# Computed Redesign of a Nanobody Interface on Vitellogenin

The binder covers a mixed surface of its target, where exposed hydrophobic and aromatic side chains sit among acidic and basic ones on neighboring strands and loops. The target is vitellogenin, an egg-yolk precursor protein, from Neoheterodontei; the sequence shown may be one domain of it. The binder is a nanobody of 120 residues. All structures here are computed models, and every change in binding reflects how a structure prediction model scored that variant's interface, not a laboratory measurement.

Target sequence: MAREFIAVNVWSKGLDQGVGNLFQSSLLNFPLDFTTLVKLSTALASANSSSASKVLELWSELPRYTEYLDRNSSQDIRPVQDDLIWQLTRDKTPYSAGDFRIPSGVYGQLITTGRKGELEVPIIQWEVPYNGWELLKGEIQELLYQVAKGAGMVSPVQIQRVTDVTLFVRAVCRSQPGAAEGLADIVSLLYMVIQR

Starting binder sequence: QVQLQESGGGLVQAGGSLRLSCAASGSISRFYQMDWDRQAPGKQRELVATILRTGRTIYADSVKGRFTISRDNAKNTVYLQMNSLKPEDTAVYYCNAKRAINLKTVEDYWGQGTQVTVSS

Modelled complex:
Amino acid sequence: MAREFIAVNVWSKGLDQGVGNLFQSSLLNFPLDFTTLVKLSTALASANSSSASKVLELWSELPRYTEYLDRNSSQDIRPVQDDLIWQLTRDKTPYSAGDFRIPSGVYGQLITTGRKGELEVPIIQWEVPYNGWELLKGEIQELLYQVAKGAGMVSPVQIQRVTDVTLFVRAVCRSQPGAAEGLADIVSLLYMVIQR
Amino acid sequence: QVQLQESGGGLVQAGGSLRLSCAASGSISRFYQMDWDRQAPGKQRELVATILRTGRTIYADSVKGRFTISRDNAKNTVYLQMNSLKPEDTAVYYCNAKRAINLKTVEDYWGQGTQVTVSS
């Protein structure tokens, strides 16, 4: 009921205002605002099948791989256009687990208004070759790796991420059976690992 | 496999215009980047223009303001509108498209090229 009312409001007003803008921004800044993104995605996907379909489409189209620009990442980039467009000069492997890579030559947009805690740290939004579902799979696999590596100590942040992802995938599967089928298996494994 | 075919090249006087087309044999919506490159005789191939999956465009300094890259996903075609052409724009123009085939491997697809000749 309340979720459906919120979804109607978001889709009727568009993605450039209010909650819709927050949702679009969180998709574009994937994975920096991961909790916000997944919670909003869950609420919208749970509202009705029309809203779920729109969430699925946007996840396919909008996410980029966004990261804070630090000293290590600045070694492997060069400016291309107006100090706003940068290009990777070497392959980037943002995750410890799996084969996910951002290939050399990919362009990114520098955004100087990024924040990391209380510090102003520029961010870069990479125009990666992957859709949002492939990006989400990478995040889930990394989370599984970190949880398994943690020697039985699972941080509150990790627990929250597992919970948020589990609820999101369940909402998608309930509204659009089969849409996130590959993710459901990985999430089930992650949930089991958390429960010991 | 996706094949790329350029067309629209030819001879034009300085100051004139040409529009190049790059037709793909399959859907171009799967490519995260499509480029136009050019190669003049005796010179290295250089990037001219890029269009990204998001629609963002990037141009070489030598063509900025004169050339426009665009695409039409329904027609599986990428365009290069070339205005205010100069003799130094004379080159073979190549279309390139990039996509991931898995999380580790990216493929490049190249067209055969189309000649553009700008006479003074």

Residues are numbered sequentially along each chain, not by an antibody scheme.

In the starting model, three binder loops shared the surface. In CDR1, Tyr32 lay against target Val128 and Pro129, and Gln33 against target Tyr107. In CDR2, Leu52, Arg56 and Ile58 covered a patch formed by target Ile85, Tyr107 and Glu127, while Thr54 hydrogen-bonded to Glu127. In CDR3, Ala100, Leu103, Lys104 and Val106 met the target loops carrying Asp99, Phe100, Arg101, Pro103, Pro129 and Tyr130. This sequence was the first parent sequence.

## 1. Ile58Arg

The first edit replaced Ile58, in CDR2, with arginine. The isoleucine had rested on target Ile85 and Tyr107. Predicted binding was greatly reduced, and the parent sequence was kept. The model did not place the arginine with confidence, so no new contacts can be described. The likely problem is a charged side chain set against a largely hydrophobic patch.

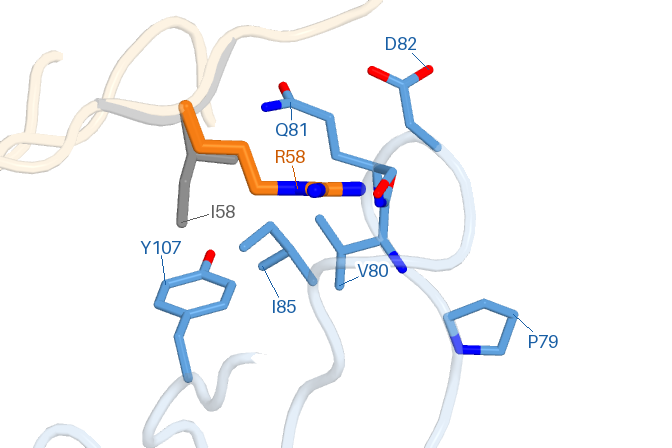
Ile58Arg laid onto the earlier pose, with the old side chain in gray, the new one in orange and target residues, including Ile85 and Tyr107, in blue. These views use one predicted model apiece and draw its polar contacts as dashes; a bond that most other predictions lack is treated as absent in the text.

## 2. Arg56His

Arg56, also in CDR2, was changed to histidine. In the parent sequence, the arginine packed against target Ile85. Predicted binding was reduced, so Arg56 stayed. The histidine had no reliable modelled position. Its polar ring may be a poor partner for Ile85, but arginine is polar too, so the reason remains uncertain.

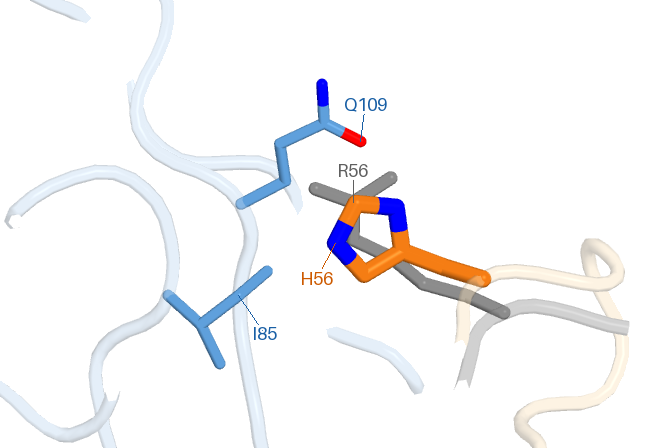
Arg56His, shown with target residues Ile85 and Gln109.

## 3. Thr57Leu and Val106Ile

This variant carried two edits. Thr57, in CDR2, had only slight contact with target Gln81, and Val106, in CDR3, packed on target Pro103. Predicted binding was improved, and the double variant became the parent sequence. Leu57 now made a hydrogen bond to Gln81 through its backbone, and Ile106 reached Pro129 as well as Pro103. Elsewhere, binder Lys104 gained a salt bridge with target Asp99. The larger isoleucine plausibly covers more of the proline surface, but the two edits were not tested apart.

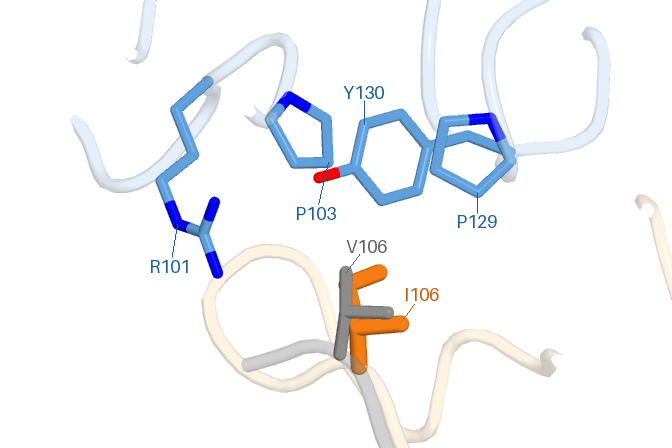
Val106Ile, shown with target residues Arg101, Pro103, Pro129 and Tyr130.

## 4. Ile58Val and Lys104Arg

Two conservative edits came next. Ile58 packed on target Tyr107; Lys104, in CDR3, packed on target Asp99, formed a salt bridge with it, and made a backbone hydrogen bond to Arg101. Predicted binding was reduced, and neither edit was carried forward. Yet Val58 still packed on Tyr107, Arg104 repeated all the lysine's contacts, and binder Thr54 gained packing on target Arg64. The listed contacts do not explain the loss. Valine's smaller size may contribute, but the pair cannot be separated.

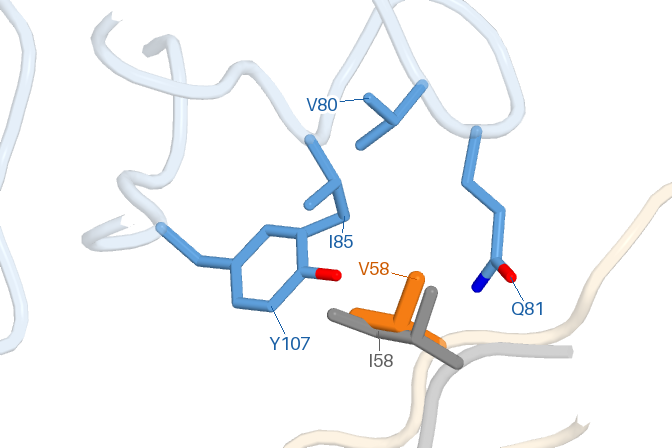
Ile58Val, shown with target residues Val80, Gln81, Ile85 and Tyr107.

## 5. Tyr32Leu

Tyr32, in CDR1, was replaced by leucine. The tyrosine had packed on target Pro129. The edit left predicted binding greatly reduced, and Tyr32 was retained. Leu32 could not be positioned confidently. Leucine is hydrophobic, so the likely loss is the broad aromatic ring, a good partner for proline.

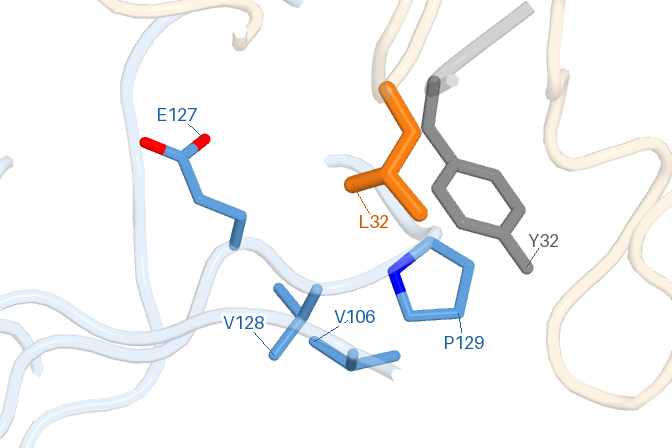
Tyr32Leu, shown with target residues Val106, Glu127, Val128 and Pro129.

## 6. Tyr32Phe and Leu57His

Here Tyr32 became phenylalanine while Leu57 became histidine. The tyrosine packed on target Pro129, and Leu57 held its backbone hydrogen bond to target Gln81. Predicted binding was greatly reduced, leaving the parent sequence unchanged. Phe32 kept the packing on Pro129, whereas His57 had little contact with Gln81. The variant also lost the hydrogen bond from Arg53 to the backbone of target Tyr130 and the packing of Leu103 on Asp99, though Thr54 gained packing on Arg64. The lost contacts fit the result, but the share owed to each edit is unknown.

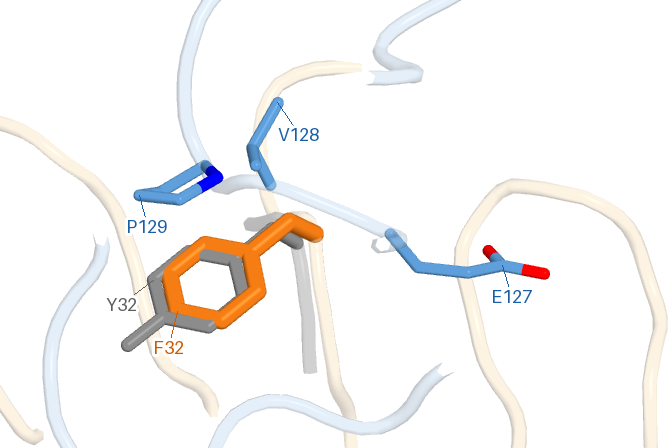
Tyr32Phe, shown with target residues Glu127, Val128 and Pro129.

## 7. Arg56Leu

Position 56 was edited again, this time to leucine. Arg56 packed on target Ile85, hydrogen-bonded to Gln109 and formed a salt bridge with Glu127, but it also lay near the like-charged Arg64. Predicted binding was improved, and Leu56 entered the parent sequence. The leucine kept the packing on Ile85 and gave up the polar contacts. A hydrophobic side chain probably suits Ile85 better, and the edit also removes the like charge near Arg64.

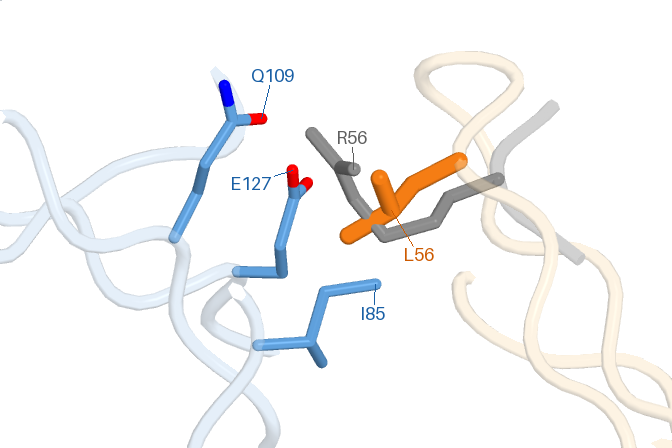
Arg56Leu, shown with target residues Ile85, Gln109 and Glu127.

## 8. Arg53Tyr and Ala100Trp

This variant put aromatic residues at two positions. Arg53, in CDR2, had light contact with target residues 62 and 63 and 128 to 130; Ala100, in CDR3, packed on target Pro129 and Tyr130. Predicted binding was greatly reduced, and both original residues were kept. Neither new side chain had a trustworthy modelled position. Added bulk may have been hard to fit, but the variant does not show which position was responsible.

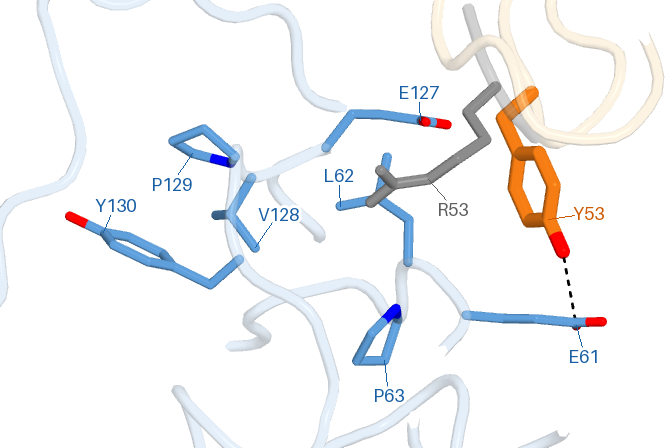
Arg53Tyr, shown with target residues Glu61, Leu62, Pro63, Glu127, Val128, Pro129 and Tyr130.

## 9. Leu103Phe

Leu103, in CDR3, was changed to phenylalanine. The leucine packed on target Asp99, Phe100, Tyr130 and Glu134, with a backbone hydrogen bond to Tyr130. Predicted binding was improved, making this variant the new parent sequence. Phe103 packed on the same four residues, while its backbone hydrogen bond went to Arg101 instead. The larger aromatic side chain is probably a better match for Phe100 and Tyr130.

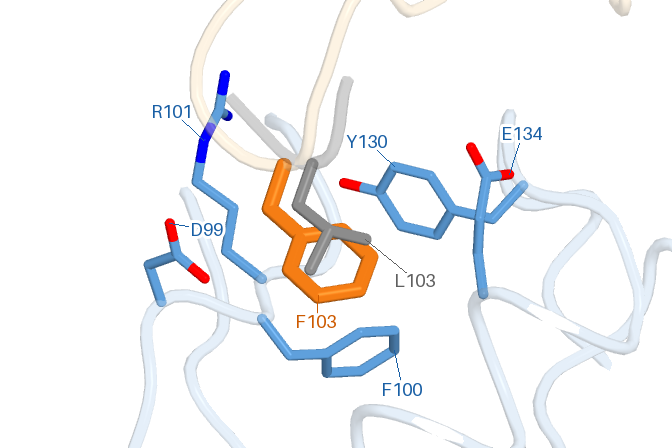
Leu103Phe, shown with target residues Asp99, Phe100, Arg101, Tyr130 and Glu134.

## 10. Leu52Ile and Ala100Met

Leu52, in CDR2, packed on target Tyr107 and Glu127, and Ala100 on target Pro129 and Tyr130; the edits made them isoleucine and methionine. Predicted binding was reduced, and the parent sequence stood. Met100 added contact with Pro103, but Ile52 no longer packed on Tyr107. Leu57 also lost its backbone hydrogen bond to Gln81, and Ile106 its packing on Pro129, against a gain of Thr54 packing on Arg64. The extra reach of methionine evidently did not offset these losses, whose source within the pair is unresolved.

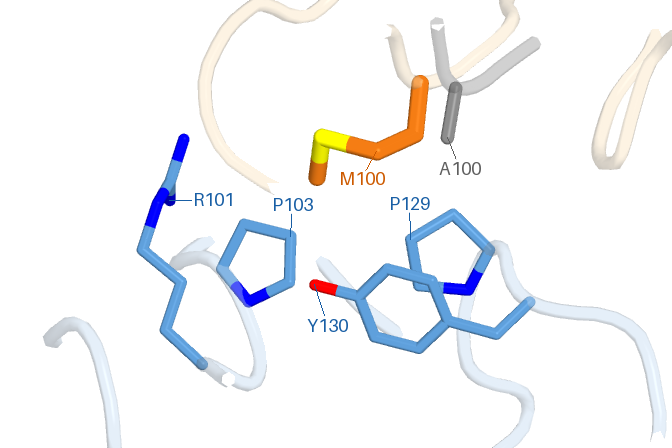
Ala100Met, shown with target residues Arg101, Pro103, Pro129 and Tyr130.

## 11. Phe103Val and Lys104Asn

Two neighboring CDR3 residues were edited together. Phe103 packed on target Asp99, Phe100, Tyr130 and Glu134, and Lys104 on Asp99; both made backbone hydrogen bonds to Arg101. Predicted binding was reduced, so neither edit was kept. Val103 retained only Phe100 and Tyr130 as packing partners, with its backbone hydrogen bond now to Tyr130, and Asn104 had little contact with Asp99 or Arg101. Leu56 lost packing on Glu127, while Thr54 gained it on Arg64. A smaller side chain at 103 and a lost positive charge at 104 could both contribute.

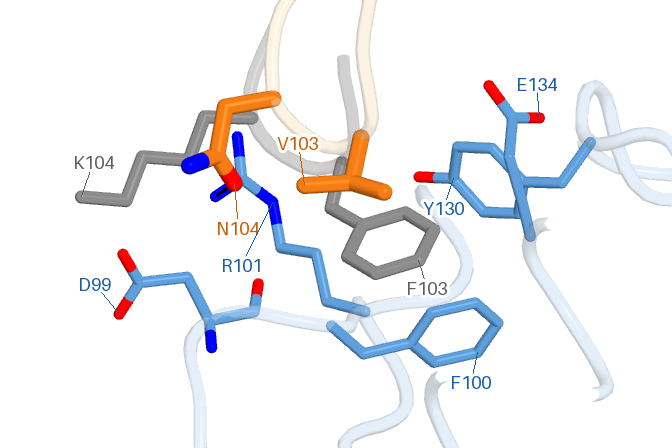
Phe103Val and Lys104Asn, shown with target residues Asp99, Phe100, Arg101, Tyr130 and Glu134.

## 12. Ile58Asp

Ile58, packed on target Ile85 and Tyr107, was changed to aspartate. Predicted binding was greatly reduced, and isoleucine remained. The model gave no dependable placement for Asp58. As with arginine at this position, a charge probably fits poorly against this hydrophobic patch.

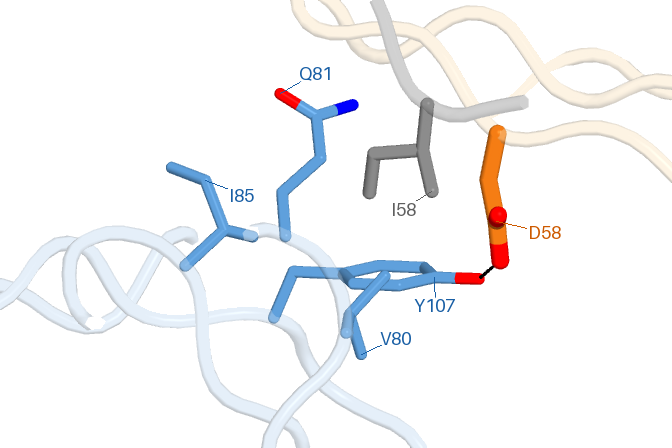
Ile58Asp, shown with target residues Val80, Gln81, Ile85 and Tyr107.

## 13. Leu52Arg

Leu52, which packed on target Tyr107 and Glu127, was replaced by arginine. Predicted binding was greatly reduced, and the parent sequence was retained. This happened even though Arg52 kept both packing contacts and added a salt bridge with Glu127 and a hydrogen bond to that residue's backbone. Contacts disappeared elsewhere: the Tyr59 backbone hydrogen bond to Gln81, the Lys64 salt bridge with Asp82, and Ile106 packing on Pro129. The new charge pairing apparently did not repay those losses.

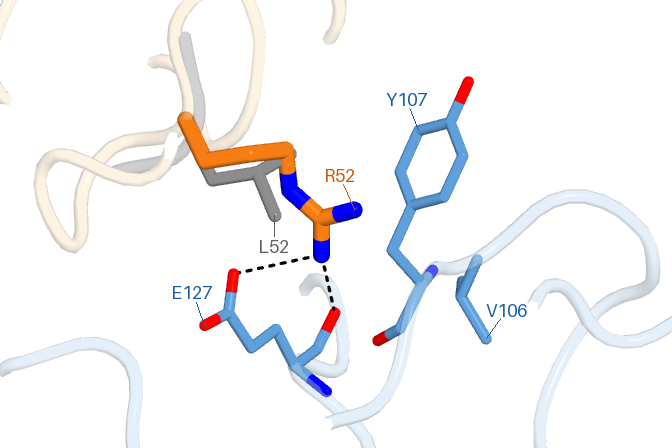
Leu52Arg, shown with target residues Val106, Tyr107 and Glu127.

## 14. Leu52Phe and Lys104Arg

Leu52 became phenylalanine and Lys104 became arginine. The leucine packed on target Tyr107 and Glu127; the lysine packed on Asp99 and made a backbone hydrogen bond to Arg101. Predicted binding was reduced, and neither edit was adopted. Phe52 kept both contacts, Arg104 formed a salt bridge with Asp99 and kept its backbone hydrogen bond, and Thr54 gained packing and a hydrogen bond to Arg64. The one listed loss elsewhere was the Leu57 backbone hydrogen bond to Gln81. That may matter, but the contacts leave the result largely unexplained.

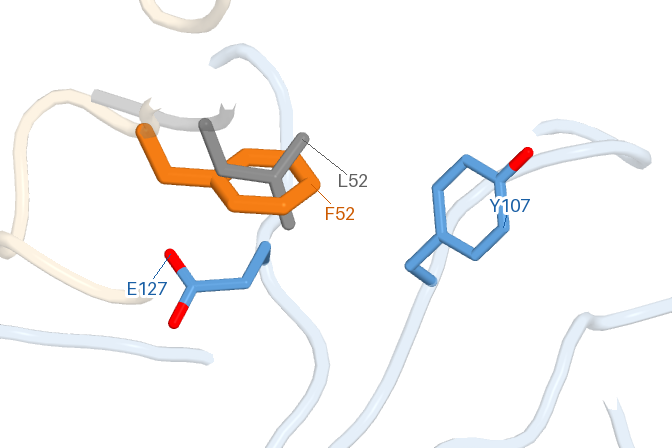
Leu52Phe, shown with target residues Tyr107 and Glu127.

## 15. Tyr32Met

Tyr32, still packed on target Pro129, was changed to methionine. Predicted binding was reduced, and tyrosine was kept. Met32 also packed on Pro129, so contact alone does not account for the drop. The loss of the aromatic ring is again a plausible reason.

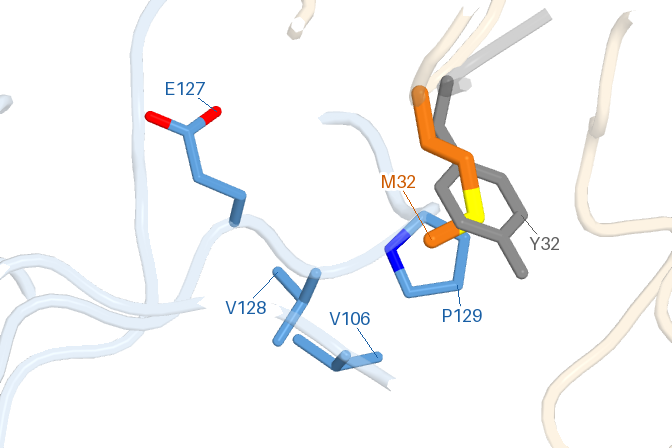
Tyr32Met, shown with target residues Val106, Glu127, Val128 and Pro129.

## Best design

The best design was the parent sequence left after these comparisons. It combined Arg56Leu, Thr57Leu, Leu103Phe and Val106Ile, and its predicted binding was greatly improved over the starting sequence.

Final binder sequence: QVQLQESGGGLVQAGGSLRLSCAASGSISRFYQMDWDRQAPGKQRELVATILRTGLLIYADSVKGRFTISRDNAKNTVYLQMNSLKPEDTAVYYCNAKRAINFKTIEDYWGQGTQVTVSS

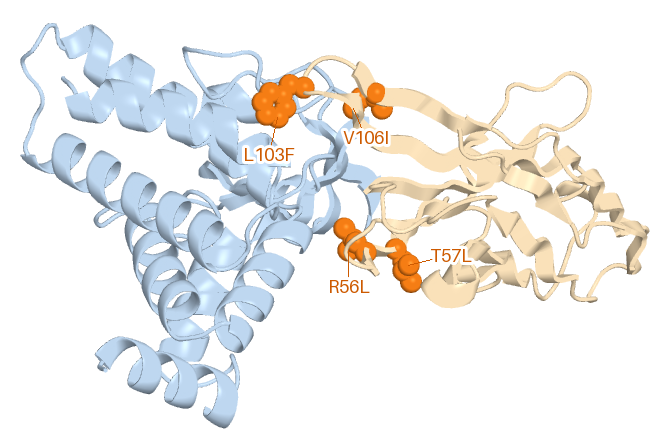
The whole final complex, with the target in pale blue, the binder in pale orange, and side chains that differ from the start as orange spheres.

## What this target wants from a binder

The predictions favor a hydrophobic CDR2 face against target Ile85 and Tyr107. Position 58 calls for isoleucine: either charge tested there was strongly unfavorable, and valine fell short in a paired variant. Position 56 favors leucine over arginine, while histidine did worse than arginine in the starting sequence. Leucine is the best residue tried at 52. Arginine there was strongly unfavorable despite its salt bridge; isoleucine and phenylalanine were tried only alongside other edits.

Near target Pro129, position 32 favors tyrosine over leucine or methionine; phenylalanine remains unresolved. In CDR3, phenylalanine at 103 suits the surface around Phe100 and Tyr130. Lysine at 104 sits well beside Asp99, although its replacements were never tested alone. Small alanine at 100 and arginine at 53 are the safer choices, again judged only from paired edits. Leucine at 57 and isoleucine at 106 helped as a pair.

The main things to avoid are charges facing the Ile85 and Tyr107 patch, and new polar contacts bought at the cost of the surrounding interface. A longer list of contacts did not guarantee better predicted binding.